# A nanobody against a Pseudomonas DUF1652 protein

The target is a DUF1652 domain-containing protein from Pseudomonas: MISHLELRHIIEAAFLPMKCICHISADNSMTVQLLDADTREELTVTGIDASTLCTAHAIANFVAELKEEARARHASASPMCRQA

The starting nanobody is: QVQLVESGGGVVQTGDSLMLSCTVSGHTFSINVMGWFRQTPRKQREFVAAIKRASGIAIYGNSVKGRFTVSRDNAKNMVYLRMNSLKPEDTAVYFCAVVLEKGTFGSSEESVDYWGQGTQVTVSS

A model of the two together, with the target as the first chain:
């Protein structure tokens, strides 16, 4: 089982170069704040059950999903290709 | 098919709190994400908050950071938005939104599969 300290370090490192502040409460509730260094936009994610992030696969999926959301929000002013 | 009905909007004063509710009906087990957007007449629709139906993980836009809380009650098929420390700039029509697709929070309005009719929130200075 990954400790809260280990989990925090893994998640914060996985988001680089995007700044990530990860906080895990005693009840296994986790909050992630993401800062895009280029735009200075902030994204706050709460309610994460840290106990569900017990495998490398689970952590990787979580990080990938949040990176995708950060990109989608940052690119909201960018045009999307129209569908045929 | 999914239908969304918002409630709880109204007129409040700066600093007040308000809670919006959205009743979700129909084929609800296919829902991945439930959330809230808002729109003013002068601006495009803005992402507010979203929550994963299964996990309860929530994501918030920058403008509402620390002030709003999204939650859900899967047994009742409801999603809520608790809005604290309201400001005049929070004045908008708030829309409940549902995303059926896997793997995303749907913070881009193009990702939303179903919209509610909207409920007006007006914050007086």
């Amino acid at each position: 089982m990954i400790s809260h300290l280990e989990l925090r370090h893994i998640i914060e490192a996985a988001f680089l170069p995007m700044k990530c502040i990860c906080h895990i409460s005693a009840d296994n509730s986790m909050t992630v704040q993401l800062l895009d260094a280029d735009t200075r936009e902030e994204l706050t994610v709460t309610g994460i059950d840290a106990s569900t992030l017990c495998t490398a696969h689970a952590i990787a999926n979580f990080v990938a999903e949040l990176k995708e959301e950060a990109r989608a929000r940052h690119a909201s002013a960018s045009p999307m290709c129209r569908q045929a | 098919q999914v239908q969304l009905v918002e409630s709880g909007g109204g007129v409040v004063q700066t600093g007040d709190s308000l809670m919006l509710s959205c009743t979700v009906s129909g084929h609800t087990f296919s829902i991945n994400v439930m959330g809230w957007f808002r729109q003013t007449p002068r601006k495009q629709r803005e992402f507010v908050a979203a929550i994963k139906r299964a996990s309860g993980i929530a994501i918030y836009g920058n403008s509402v950071k620390g002030r709003f809380t999204v939650s859900r009650d899967n047994a009742k098929n409801m999603v809520y938005l608790r809005m604290n420390s309201l400001k005049p700039e929070d004045t908008a029509v708030y829309f409940c939104a549902v995303v059926l697709e896997k793997g995303t929070f749907g913070s881009s309005e193009e990702s939303v599969d179903y919209w509610g009719q909207g409920t007006q929130v007006t914050v007086s200075s």

The site pairs a target strand, around E42 to T46, with a helix carrying E65, L66, E69 and R73. The binder's A58 and Y60 make backbone hydrogen bonds with the strand, while F105, G106 and S107 in CDR3 converge on the helix. Numbering is sequential along each chain, not by an antibody scheme.

Every structure and outcome here is a computational prediction; nothing comes from an assay. Each candidate is made from the reference, the best design so far, and compared with it. Mutations always refer to the binder.

## The CDR3 loop over E69

Does G56→E + G106→D compromise binding? Yes, severely, the prediction says. In the reference, G56 in CDR2 grazes the target's T46 and G47, and the G106 backbone hydrogen-bonds to its E69. The candidate has no reliable pose. A new carboxylate beside E69 may be repelled, though either mutation could be responsible.

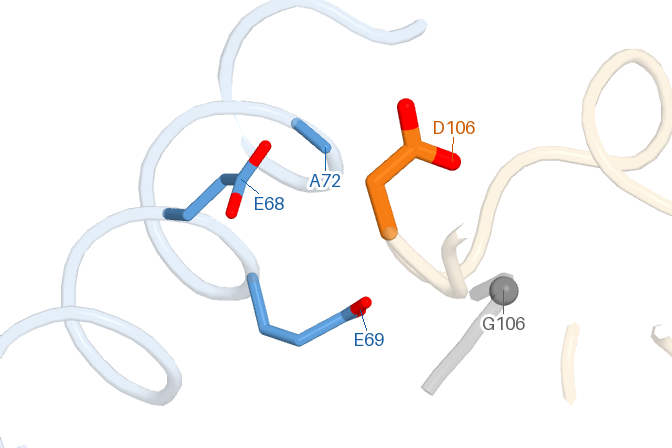
G106→D laid onto the reference pose near target E68, E69 and A72, with the old side chain gray, the new one orange and target residues blue. The close-ups each come from a single predicted structure, whose polar contacts are dashed; only those that persist from model to model count as bonds in the text.

True or false: A58→W's aromatic cousin A58→Y, in the pair A58→Y + S107→W, leaves the binder holding less tightly than the reference. True, it is predicted to bind far less tightly. A58 pairs with the backbone of target T46, while S107 hydrogen-bonds to E69 and rests against R73. With no dependable pose, we can only suspect that large rings suit these close polar contacts poorly.

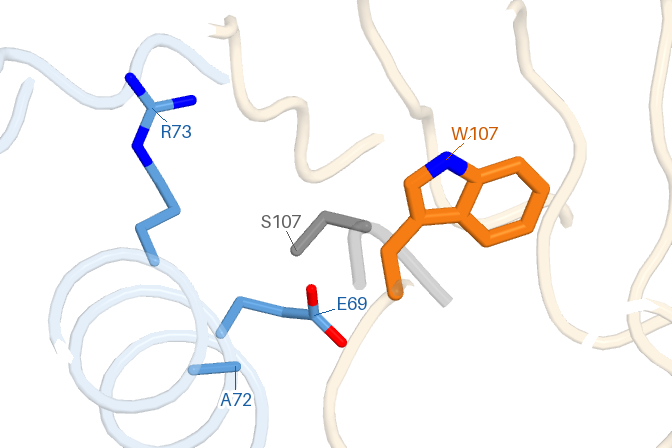
S107→W with target E69, A72 and R73.

Is G103→E + G106→E an improvement? No, it is a large predicted step backward, with no trustworthy pose. G103 lies lightly against the target's E65, and G106 bonds to E69. Both mutations bring negative charge toward an acidic helix, and both replace glycines whose flexibility the loop may need.

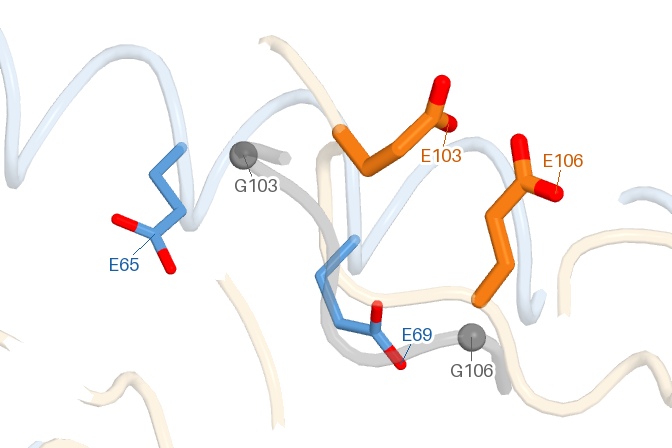
G103→E + G106→E with target E65 and E69.

## CDR2 along the strand, CDR3 across from it

What is the expected effect of S55→Y + E110→Y? It is expected to diminish binding. S55 in CDR2 only brushes target G47, and E110 in CDR3 has no steady partner. The candidate's placement is uncertain, and such sparse contacts do not explain the loss.

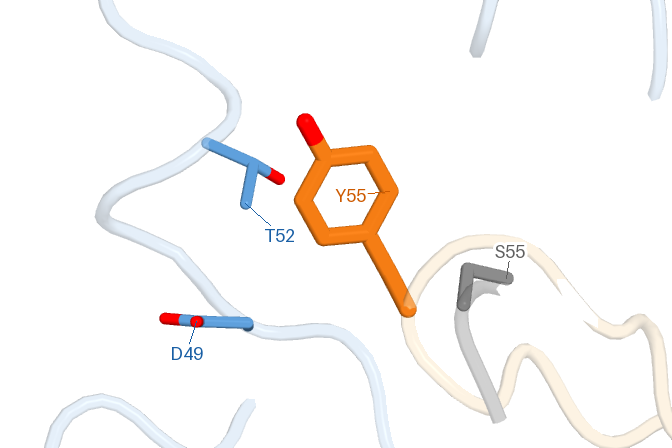
S55→Y laid onto the reference pose near target D49 and T52.

True or false: A58→W + S107→D changes binding very little. False; predicted binding deteriorates sharply, and no convincing pose emerges. Aspartate would put a negative charge where serine hydrogen-bonds to the target's E69. Tryptophan might also disturb the backbone pairing with T46, but the two effects cannot be separated.

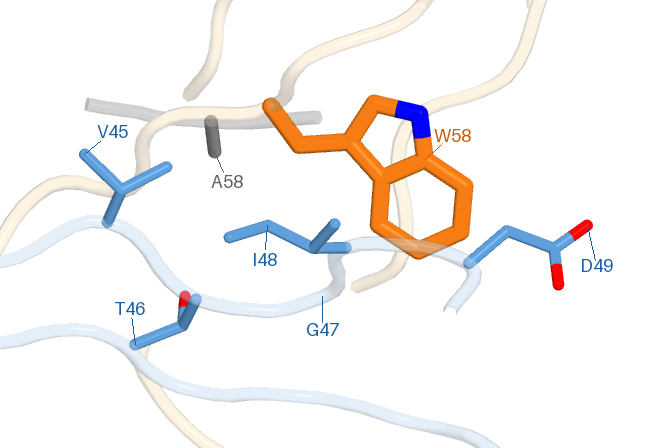
A58→W with target V45, T46, G47, I48 and D49.

Would the binder bind better or worse after G56→N + A58→E? Better, by prediction. N56 skims the target's T46 and G47 just as glycine does. E58 keeps the backbone pairing with T46 and adds another hydrogen bond to it, a natural match between carboxylate and hydroxyl. In CDR3, T104 gains a hydrogen bond to E69 and F105 now packs against V45. Neither mutation is tested alone, and both carry forward into the new reference.

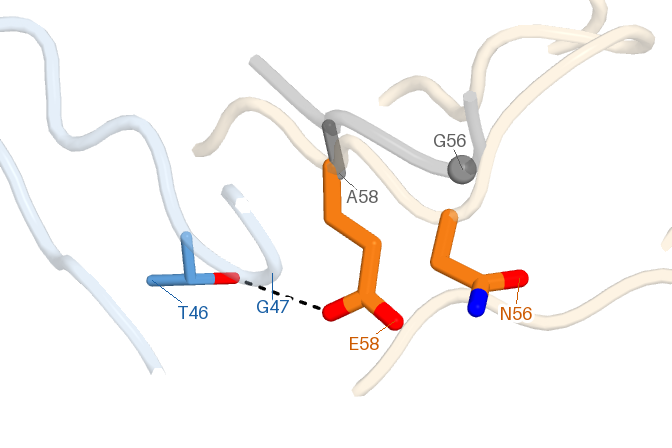
G56→N + A58→E with target T46 and G47.

Tell me whether S107→R + E110→L compromises binding. It does, heavily, in the model. R107 forms a salt bridge with target E41, lies against L43 and still bonds to E69, while T104 gains a backbone bond to E65. But the serine's backbone bond and packing with R73 are gone. L110, like the glutamate it replaces, only grazes the helix around S76. Losing R73 may cost more than the new salt bridge repays.

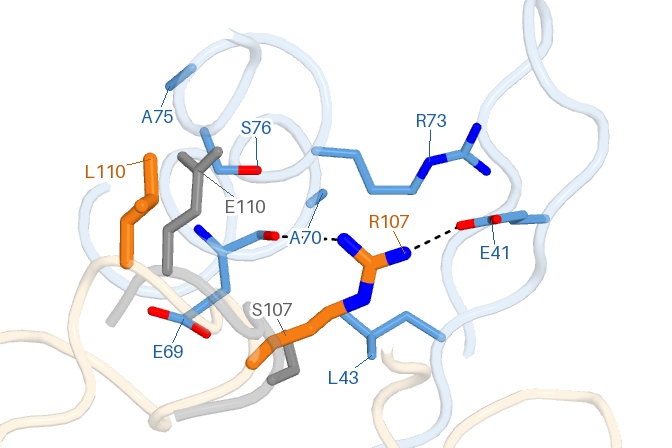
S107→R + E110→L with target E41, L43, E69, R73 and S76.

## Between strand and helix

True or false: I59→N + G106→H binds less tightly than the reference. True, and by a wide predicted margin. I59 in CDR2 covers the target's hydrophobic L43 and V45, a job that polar asparagine is ill suited to. Histidine adds a ring where G106 approaches E69. Both explanations are inferences, since the candidate cannot be placed with confidence.

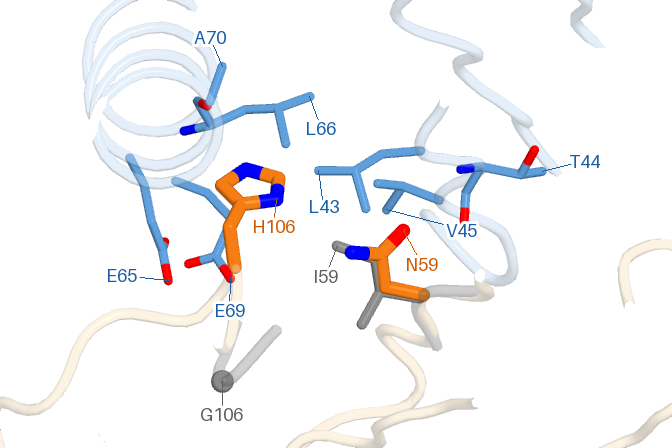
I59→N + G106→H laid onto the reference pose near target L43, V45, L66 and E69.

Is K52→T + S107→K an improvement over the reference? No, it is computed to be much weaker, with its pose unresolved. Threonine cannot make the salt bridge from K52 in CDR2 to target E65. Lysine at 107 might seem a good partner for E69, but it gives up the compact serine and brings positive charge close to R73.

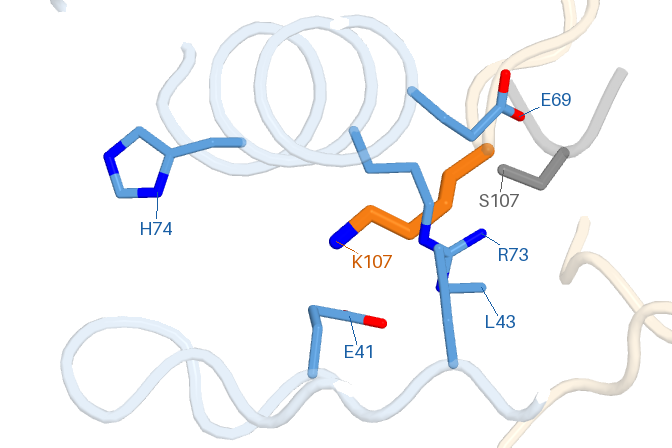
S107→K laid onto the reference pose near target E41, L43, E69 and R73.

In short, what should K52→P + N56→D do to binding? It is expected to weaken it greatly, and no credible pose is found. Proline removes the charge that pairs with target E65 and may distort CDR2. N56 has only glancing contact with T46 and G47, so the contacts say little about the aspartate.

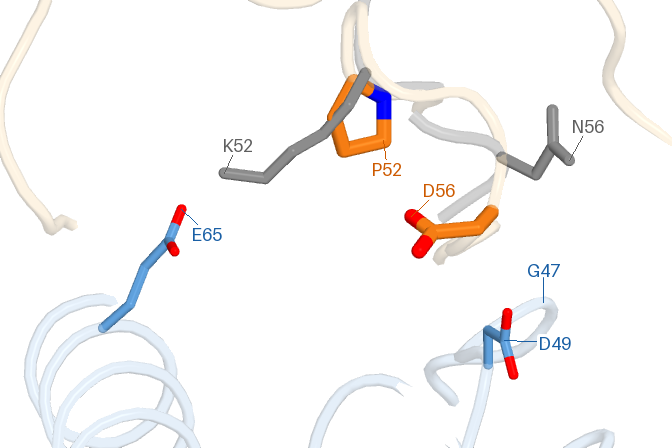
K52→P + N56→D laid onto the reference pose near target G47, D49 and E65.

True or false: I59→V + F105→R makes little difference. False; modelled binding falls steeply, with no settled pose. The F105 ring packs against the target's V45, E65, L66 and E69, spanning strand and helix. Arginine matches the nearby acids in charge but probably fills this partly hydrophobic space badly. Valine may also cover L43 and V45 less fully than isoleucine.

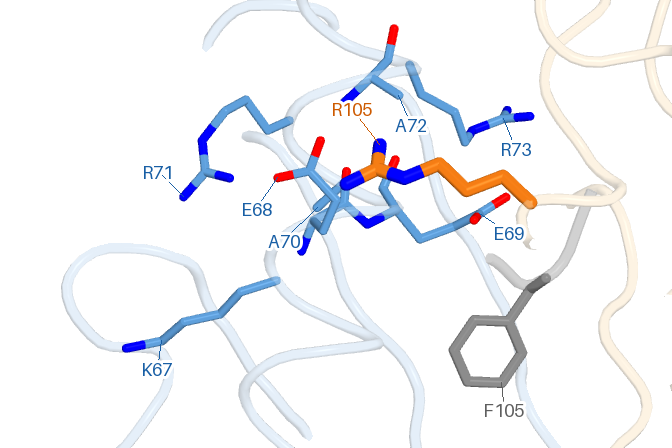
F105→R laid onto the reference pose near target E68, E69, A72 and R73.

## Along the helix face

Does T104→S + S111→R strengthen binding or weaken it? It is predicted to strengthen it greatly. S111 in CDR3 has no steady contact, whereas R111 forms a salt bridge with target E69 and lies against A72. S107 gains a hydrogen bond to R73, and S108 packs onto A72. Meanwhile S104 loses threonine's bond to E69, and E58 loses its extra bond to T46. A long cation reaching the acidic helix is a plausible cause, although the mutations arrive together. Both are kept, and this becomes the reference.

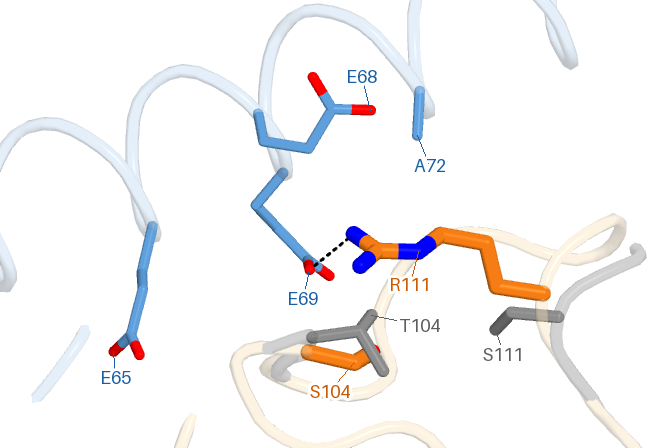
T104→S + S111→R with target E65, E68, E69 and A72.

Does F105→L + S108→N compromise binding? Yes, the predicted loss is large. F105 sits between strand and helix, and S108 hydrogen-bonds to target S76 and the A72 backbone. Neither replacement keeps a steady contact. The pose shifts, and G106 and S107 let go of their hydrogen bonds to E69. New contacts, from binder F47 to R73, K52 to E69 and E58 to T46, evidently do not compensate.

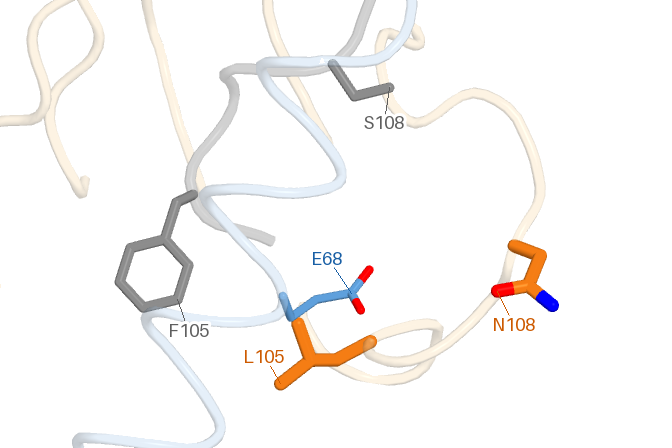
F105→L + S108→N near target E68, with the old binder laid onto the new pose.

True or false: F105→I + S107→N holds the target less tightly than the reference. True, far less tightly in the prediction, and with no reliable pose. Isoleucine is hydrophobic but lacks the flat ring that lies against target V45 and L66. Asparagine can hydrogen-bond, yet may not reproduce serine's fit between E69 and R73.

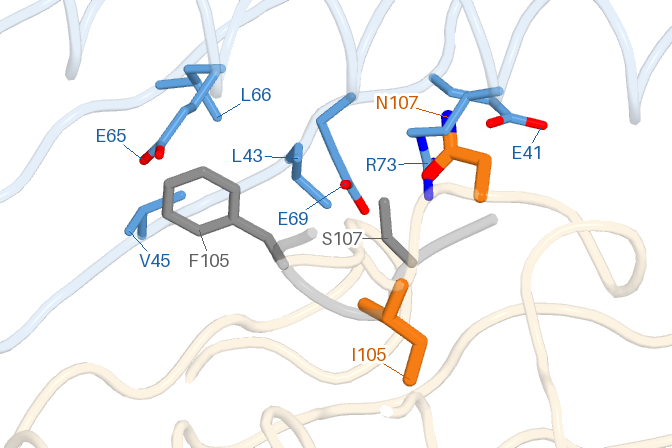
F105→I + S107→N laid onto the reference pose near target V45, L66, E69 and R73.

Is I57→R + R111→L an improvement? No, the model makes it a major step backward and cannot place it confidently. I57 in CDR2 packs against target I48, a hydrophobic pairing that arginine would probably serve poorly. Leucine at 111 cannot form the salt bridge to E69. Either loss could matter.

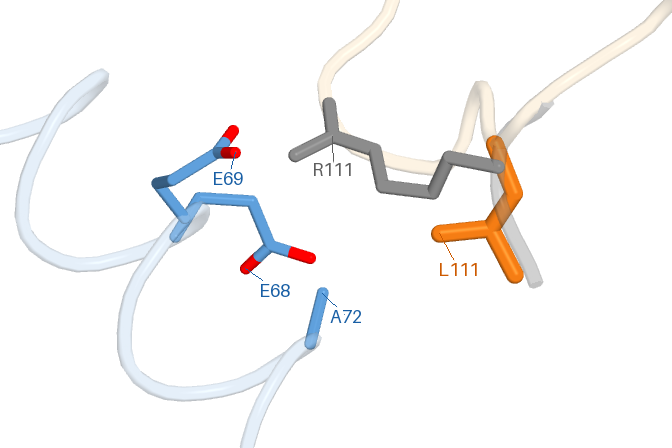
R111→L laid onto the reference pose near target E68, E69 and A72.

Should we expect better or worse binding from I57→Y + S107→E? Much worse, according to the prediction, and the pose is in doubt. Tyrosine may be too bulky for the contact with target I48. Glutamate at 107 could attract R73, but it would also face the like charge of E69.

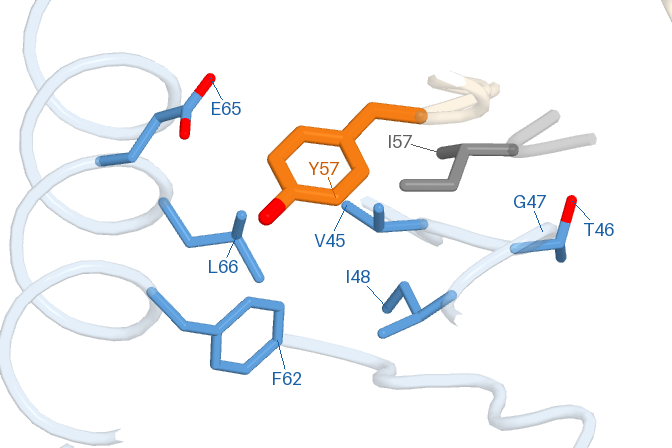
I57→Y with target V45, I48, F62, E65 and L66.

True or false: S107→Y + S108→W changes binding very little. False; computed binding deteriorates badly. Both rings find contacts, Y107 across the target's L43, E69, A70 and R73, and W108 along the helix from E69 to S76. Some hydrogen bonds appear too, including E58 to T46 and S104 to E69. Yet the serines' hydrogen bonds to R73, A72 and S76 vanish, and F105 leaves V45. Broader packing apparently does not replace that precise polar fit.

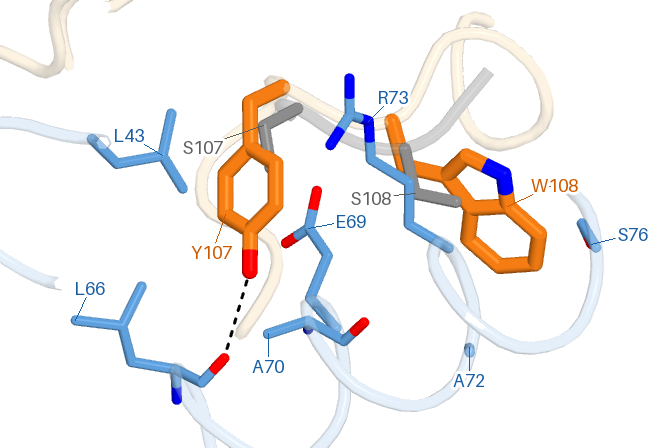
S107→Y + S108→W with target L43, E69, A70, A72, R73 and S76.

## What this target wants

The best design carries G56→N + A58→E + T104→S + S111→R. It is predicted to bind far better than the start, with a confidently modelled interface.

Its sequence is: QVQLVESGGGVVQTGDSLMLSCTVSGHTFSINVMGWFRQTPRKQREFVAAIKRASNIEIYGNSVKGRFTVSRDNAKNMVYLRMNSLKPEDTAVYFCAVVLEKGSFGSSEERVDYWGQGTQVTVSS

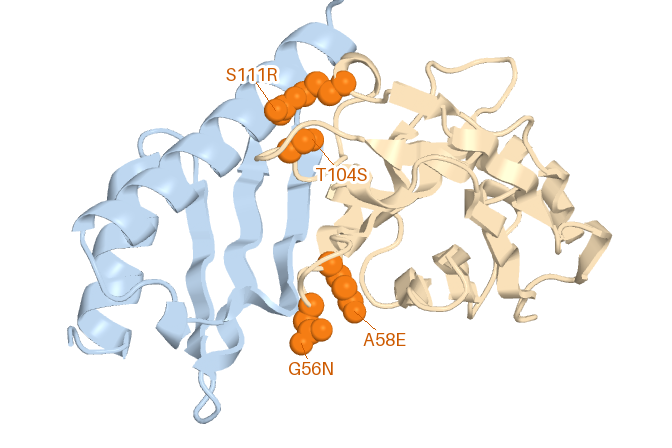
The final complex, with the target pale blue, the binder pale orange and the side chains that differ from the start as orange spheres.

Along the strand, the predictions favor backbone pairing from binder positions 58, 60 and 62 to target T46, T44 and E42, with K65 supplying a salt bridge to E42. They favor isoleucines at 57 and 59 to cover the target's I48, L43 and V45, and phenylalanine at 105 between strand and helix.

On the helix, target E69 is the hub. The favored binder keeps glycine at 106 and small hydroxyl side chains at 107 and 108, which bond to E69, A72, R73 and S76, while arginine reaches E69 from 111.

The predictions argue against acids at 106 and 107, aromatic rings at 58, and larger residues of any charge in place of the two serines. Since every candidate pairs two mutations, these preferences are inferences, and whether any design really binds is unknown.